# Side chains at the interface of a minibinder and a HypC family chaperone

The target is an archaeal HypC/HybG/HupF family hydrogenase formation chaperone.

Target sequence: MCVAYPGKVIEINGEFAKVDFGGTVKDNVLISLVNAKVGDYVLVHAGYAIQIVDEEEARKTIELWEEMTKELDEEQKRRDLYEAIGGKGE

Starting binder sequence: PSLEELRRRMEATSDAREAIRLLKIGLREFERLASSRPAIAAPVVEGHEREIRRLEELAAQGEPKKERIARMMAIGANEMLMIALERIRAQDQ

Here is the predicted structure of the unmutated complex.
């Protein structure tokens, strides 16, 4: 079971990266646990990247996330996603 | 207890609050085991501390669906800690 959400690495600065989750961009994703490059897709949990994946795997992971949360209303789904990618300062 | 033993205990209970309690124990164990790499361990711990507060809020709403999701996410969070620890250890070699 996967509780991580995929995003595309758009900038890397030392230990941290800027990651685009399909319109929501998070700074300060800890990237140093993986050997990602700008342009790679990574699975992110709680503000850190745990795995590099390709675009097909990223799409399948989103589908699993949607299935897991399908019984929640859309507001709760957005909150769960935001927290899963390490959202803060909101 | 090890992160693997904690996972087994989380899977054995249907109670979301118990799973979250076990996750808190796992987070302290992760922090102890990853103390050689504070630049990595600190952000991981901070992220999971925010997640735990979120899971507690979700589990407290008295709705069985949300309790099931909170439990599932706690178990997944423990899995992420196991993976993070493995990656830290691999980098130390």
């Amino acid at each position: 079971m996967c509780v991580a959400y995929p995003g595309k690495v758009i900038e890397i600065n030392g230990e941290f990266a800027k990651v685009d989750f399909g319109g929501t961009v998070k700074d300060n994703v800890l990237i140093s646990l993986v050997n990602a490059k700008v342009g790679d897709y990574v699975l992110v949990h709680a503000g850190y990247a745990i795995q590099i994946v390709d675009e097909e795997e990223a799409r399948k992971t989103i589908e699993l996330w949607e299935e897991m949360t399908k019984e929640l209303d859309e507001e709760q789904k957005r909150r769960d996603l935001y927290e899963a990618i390490g959202g803060k300062g909101e | 207890p090890s992160l693997e033993e904690l996972r087994r205990r989380m899977e054995a209970t249907s109670d979301a609050r118990e799973a979250i309690r076990l996750l808190k124990i796992g987070l302290r164990e992760f922090e102890r085991l990853a103390s050689s790499r504070p630049a990595i361990a600190a952000p991981v711990v901070e992220g999971h501390e925010r997640e735990i507060r979120r899971l507690e809020e979700l589990a407290a709403q008295g709705e069985p669906k949300k309790e099931r999701i909170a439990r599932m996410m706690a178990i997944g969070a423990n899995e992420m800690l196991m993976i993070a620890l493995e990656r830290i250890r691999a980098q130390d070699q």

All complexes described here were modeled, so both the structures and the binding outcomes are predictions, not measurements.

## Helices 3 and 4 against the target's strands and helical segment

The first step swapped binder Pro43 to Phe and Val44 to Ile, both in helix 3. The proline had rested on target Phe16 and Leu30, the valine on target Tyr48. With these swaps, predicted binding rose, and the variant became the current lead. Both positions kept their partners, and Ile44 also reached target Leu30. The larger side chains probably covered this hydrophobic patch better, though neither could be credited alone.

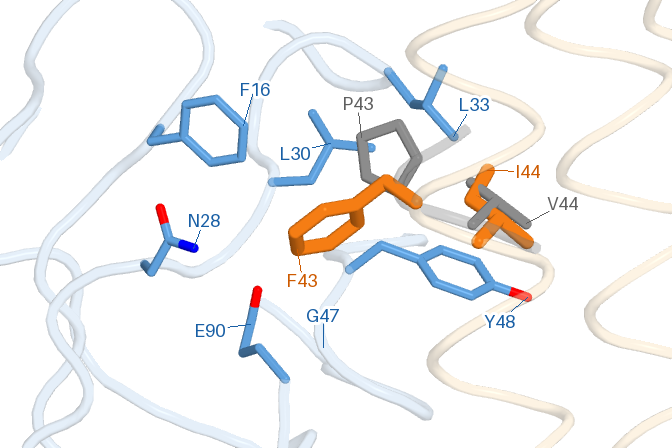
Binder Pro43 to Phe and Val44 to Ile near target Phe16, Leu30 and Tyr48, with old side chains gray, new ones orange and target residues blue. The close-ups each come from a single predicted structure, whose polar contacts are dashed; the text counts only contacts that most of the models share.

In helix 4, binder Lys66, which grazed target Gln76, was changed to His. Versus the current lead, this was predicted to bind better, and it was kept. His66 only brushed target Leu72 and Gln76, but binder Gln61 gained a hydrogen bond to that glutamine, so the benefit may have been indirect.

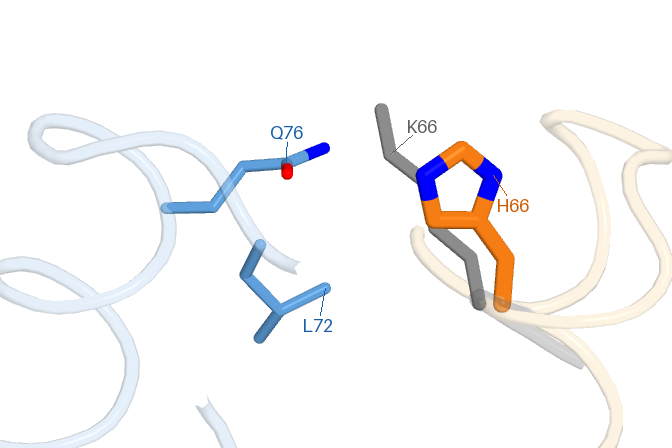
Binder Lys66 to His beside target Leu72 and Gln76.

Binder Ile83 to Val shortened a helix 4 residue in marginal contact with target Ile50. The swap produced equivalent computed binding and was not kept. Valine settled more firmly against Ile50, apparently too small an adjustment to matter.

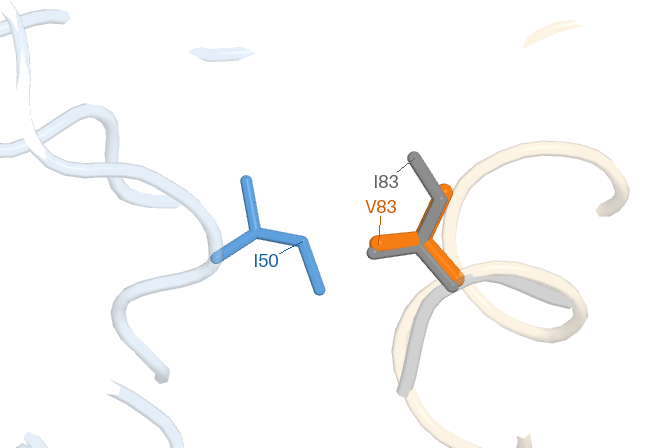
Binder Ile83 to Val beside target Ile50.

Next came binder Arg54 to Val in helix 3 and Arg68 to Ala in helix 4. Arg54 had formed a salt bridge with target Asp80 while lying against target Glu83 and the like-charged Arg79; Arg68 had paired with target Glu71. Predicted binding stayed level, and the arginines were retained. Val54 met target Asp80, Leu81 and Ala84, while Ala68 found no steady partner. New packing and relief from Arg79's repulsion may have offset the lost salt bridges.

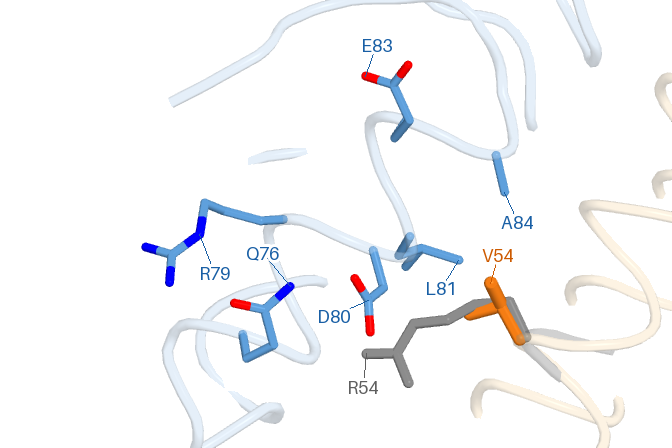
Binder Arg54 to Val near target Arg79, Asp80, Leu81 and Ala84.

Binder Ile44, seated on target Leu30 and Tyr48, was then swapped to Met. In the model it bound as well as the current lead, which stayed unchanged. Methionine additionally reached target Leu33, but binder Ala84 lost contact with target Tyr48, perhaps an even trade.

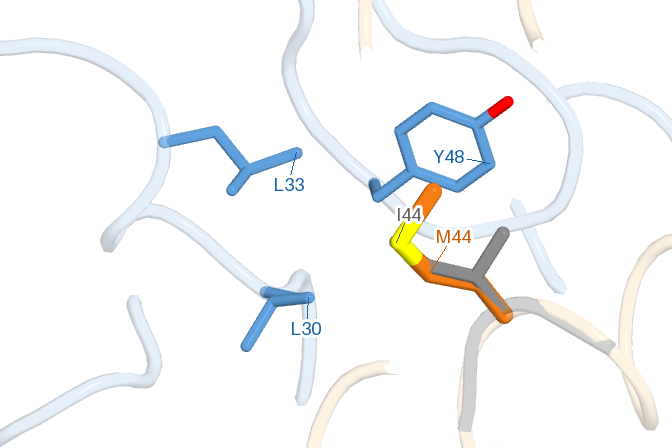
Binder Ile44 to Met among target Leu30, Leu33 and Tyr48.

The following step combined binder Ile69 to Phe and Arg87 to Leu in helix 4. Ile69 had touched target Leu72; Arg87 had lain against target Leu33 and Val34 and hydrogen-bonded to the backbone of target Ile50. The pair produced tighter predicted binding and was carried forward. Phe69 spanned target Met68, Thr69, Leu72 and Asp80, while Leu87 sat against target Leu33 and Ile50. Broader nonpolar contact plausibly outweighed the lost hydrogen bonding, although each swap's share was unresolved.

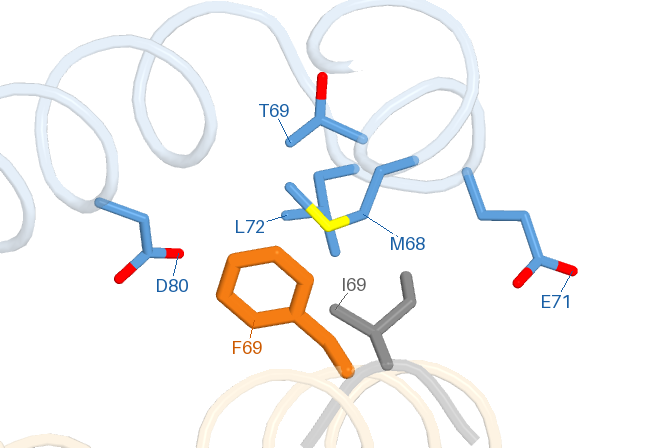
Binder Ile69 to Phe among target Met68, Thr69, Leu72 and Asp80.

## Around the target's N terminus, His45 and Ala46

Binder Phe43 to Met was tried with Met80 to Phe. Phe43 had covered target Phe16, Leu30 and Gly47, and Met80, in helix 4, had leaned on target His45 and Ile50. Predicted binding dropped sharply, and both swaps were discarded. Met43 held only Phe16, while Phe80 added target Cys2, Val3 and Ala4 to its partners. The rigid ring may have crowded the target's N terminus, since extra contacts need not mean a better fit.

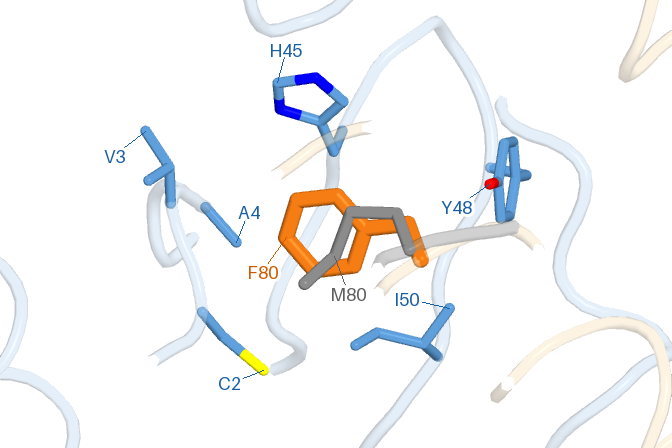
Binder Met80 to Phe near target Cys2, Val3, Ala4, His45 and Ile50.

In helix 4, binder Arg68 to Glu reversed the charge facing target Glu71, and Ala77 to Leu enlarged a residue that skimmed target Val3 and His45. Versus the current lead, the variant was predicted to bind far worse and was set aside. It could not be placed reliably on the target, leaving its contacts unknown. Charge repulsion and crowding were both possible causes.

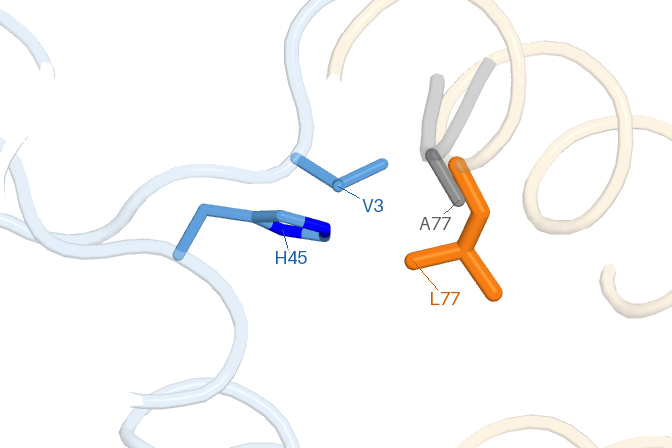
Binder Ala77 to Leu with target Val3 and His45.

Another step paired binder Gly47 to Trp in helix 3 with Ile88 to Glu in helix 4. The old residues had lightly touched target Ala46 and Leu33, respectively. These swaps produced much looser modeled binding and were rejected. Trp47 reached target Ala46, Gly86 and Lys88, while binder Glu57 lost its salt bridge to target Arg79. The bulky indole may have displaced helix 3, and Glu88's charge, still near the nonpolar Leu33, could also have hurt.

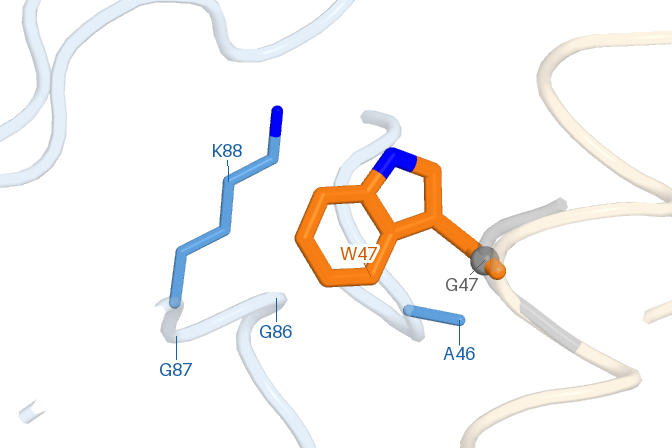
Binder Gly47 to Trp near target Ala46, Gly86 and Lys88.

Binder Ala77 to Tyr came with Glu79 to Trp, also in helix 4. The alanine had lain just within reach of target Val3 and His45, the glutamate of target Met1. Computed binding fell steeply, so the current lead stood. Tyr77 pressed against Val3 and His45, and Trp79 made no lasting contact. Target His45 lost its hydrogen bond with binder Glu51 and gained one with binder His48, suggesting that the tyrosine disturbed a closely fitted polar site.

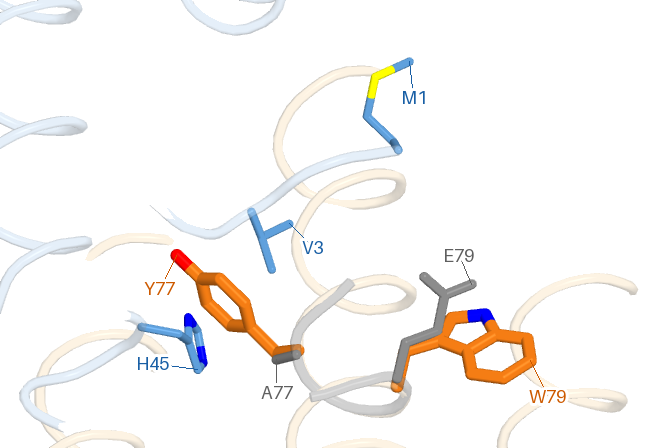
Binder Ala77 to Tyr and Glu79 to Trp near target Met1, Val3 and His45.

## The rim and center of the interface

Binder Ile88, at the fringe of target Leu33, was swapped to Val. This was predicted to bind as well as the current lead and was not adopted. Valine's contact was equally faint, consistent with a peripheral position.

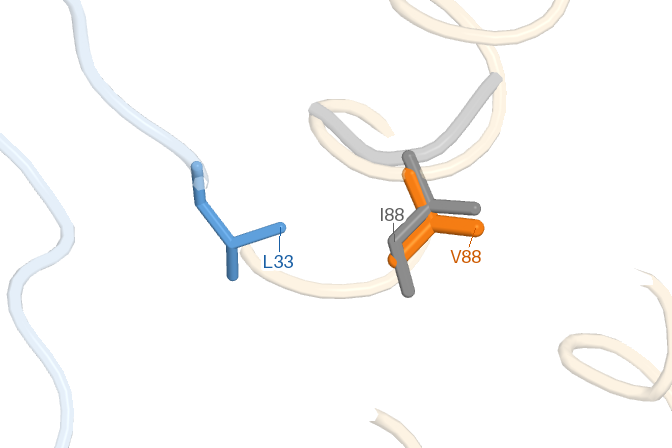
Binder Ile88 to Val beside target Leu33.

Binder Gly47 to Val was combined with Met73 to Phe. The glycine had grazed target Ala46, while the helix 4 methionine had nestled among target Val3, Trp65 and Met68. The combination produced looser predicted binding and was dropped. Val47 contacted target Ala46 and Tyr48; Phe73 kept Val3 but exchanged the other partners for target His45. Either crowding at position 47 or the loss of methionine's flexible fit could have been responsible.

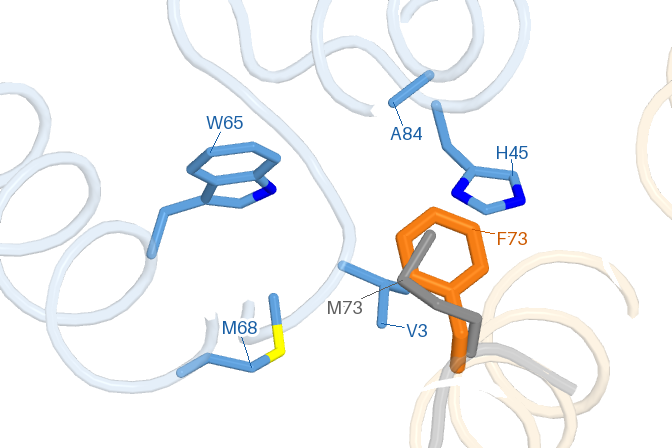
Binder Met73 to Phe among target Val3, His45, Trp65 and Met68.

Binder Phe43 to Leu and Glu79 to Leu replaced the ring on target Phe16, Leu30 and Gly47 and the acid bordering target Met1. Modeled binding held steady, and neither swap was kept. Leu43 touched only Phe16, and Leu79 still skimmed Met1. Met43 had shed the same contacts, which made Phe80 the likelier cause of that earlier drop.

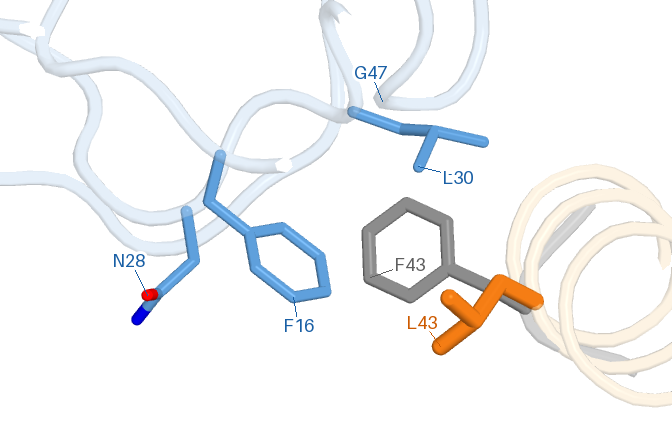
Binder Phe43 to Leu near target Phe16, Leu30 and Gly47.

Binder Leu87, lying against target Leu33 and Ile50, was changed to Asn. Versus the current lead, it bound equally well in the prediction, and leucine stayed. Asn87 hydrogen-bonded to the backbone of target Ile50, as arginine had, so a polar bond apparently could substitute for nonpolar packing here.

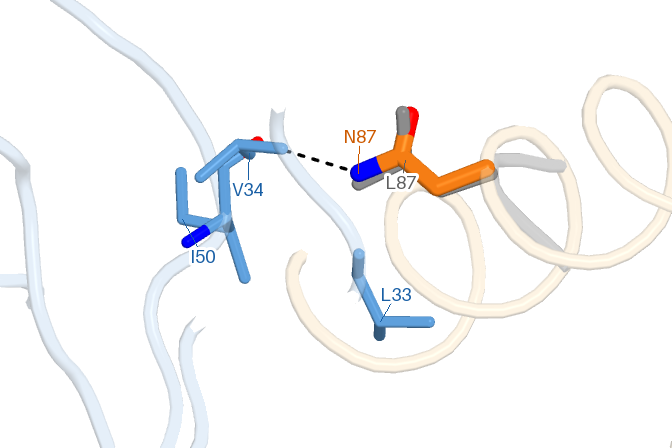
Binder Leu87 to Asn near target Leu33, Val34 and Ile50.

## Helix 4 between target Val3 and Leu72

Binder Lys65 to Ile accompanied Ala77 to Gly. The lysine had rested on target Glu71, and the alanine had brushed target Val3 and His45. The swaps produced equivalent predicted binding and were not carried forward. Ile65 touched target Glu71 and Leu72, while Gly77 kept alanine's light contacts. Position 77 seemed to accept shrinking more readily than growth.

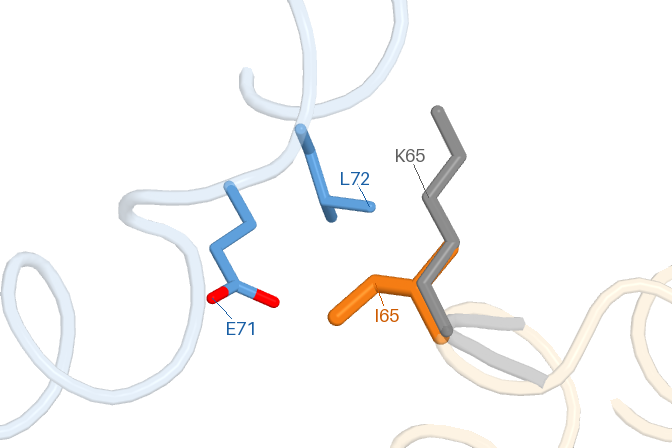
Binder Lys65 to Ile beside target Glu71 and Leu72.

Binder Phe69 to Gln was paired with Gly76 to Val. The ring had contacted target Met68, Thr69, Leu72 and Asp80, and the glycine had just reached target Val3. Predicted binding dropped, and the swaps were left out. Gln69 lost all those partners and met target Met1, while Val76 pressed on Val3. Losing the ring, adding bulk near Val3, or both may have shifted the binder.

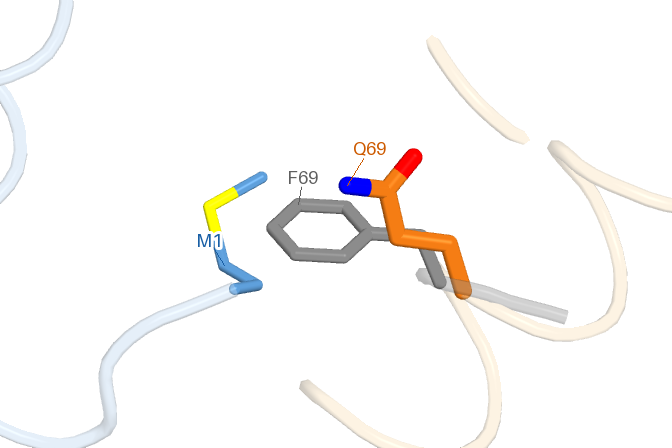
Binder Phe69 to Gln near target Met1, with the old binder laid onto the new pose.

## The interface as a whole

The best design carried Pro43 to Phe, Val44 to Ile, Lys66 to His, Ile69 to Phe and Arg87 to Leu. It was predicted to bind far better than the start, with a confidently modeled interface.

Final binder sequence: PSLEELRRRMEATSDAREAIRLLKIGLREFERLASSRPAIAAFIVEGHEREIRRLEELAAQGEPKHERFARMMAIGANEMLMIALELIRAQDQ

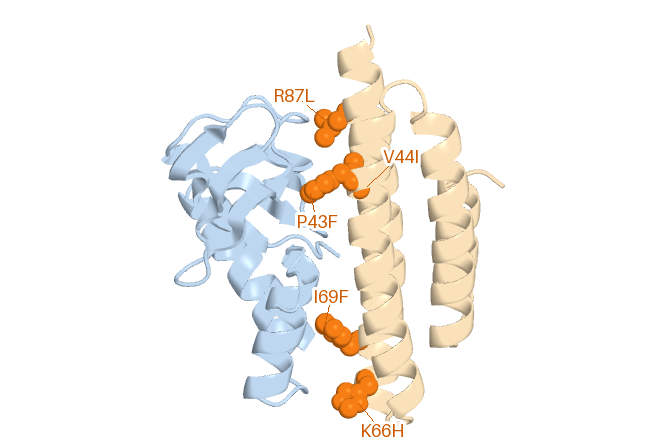
The final complex, with the target pale blue, the binder pale orange and side chains differing from the start as orange spheres.

The predictions favored hydrophobic coverage of two target surfaces. On the strands, binder Phe43 and Ile44 covered target Phe16, Leu30 and Tyr48, with binder Leu43 or Met44 also tolerated. On the helical segment, the best design placed aromatic Phe69 and flexible Met73 around target Met68, although neither was tested alone. Nearby, histidine was preferred to lysine at binder position 66.

Polar contacts completed the modeled interface: binder His48 and Glu51 hydrogen-bonded to target Tyr48 and His45, respectively. The salt bridges of binder Arg54 and Arg68 appeared replaceable, and binder position 87 accepted either leucine or asparagine.

The main thing the predictions disfavored was added bulk facing target Val3, His45 and Ala46. Every variant that enlarged binder Gly47, Gly76 or Ala77, or replaced Met73 or Met80 with phenylalanine, fared worse. Those swaps all came in pairs, so individual blame remained uncertain, but the pattern favored small residues and pliable methionines at the center, with larger hydrophobic side chains on either flank.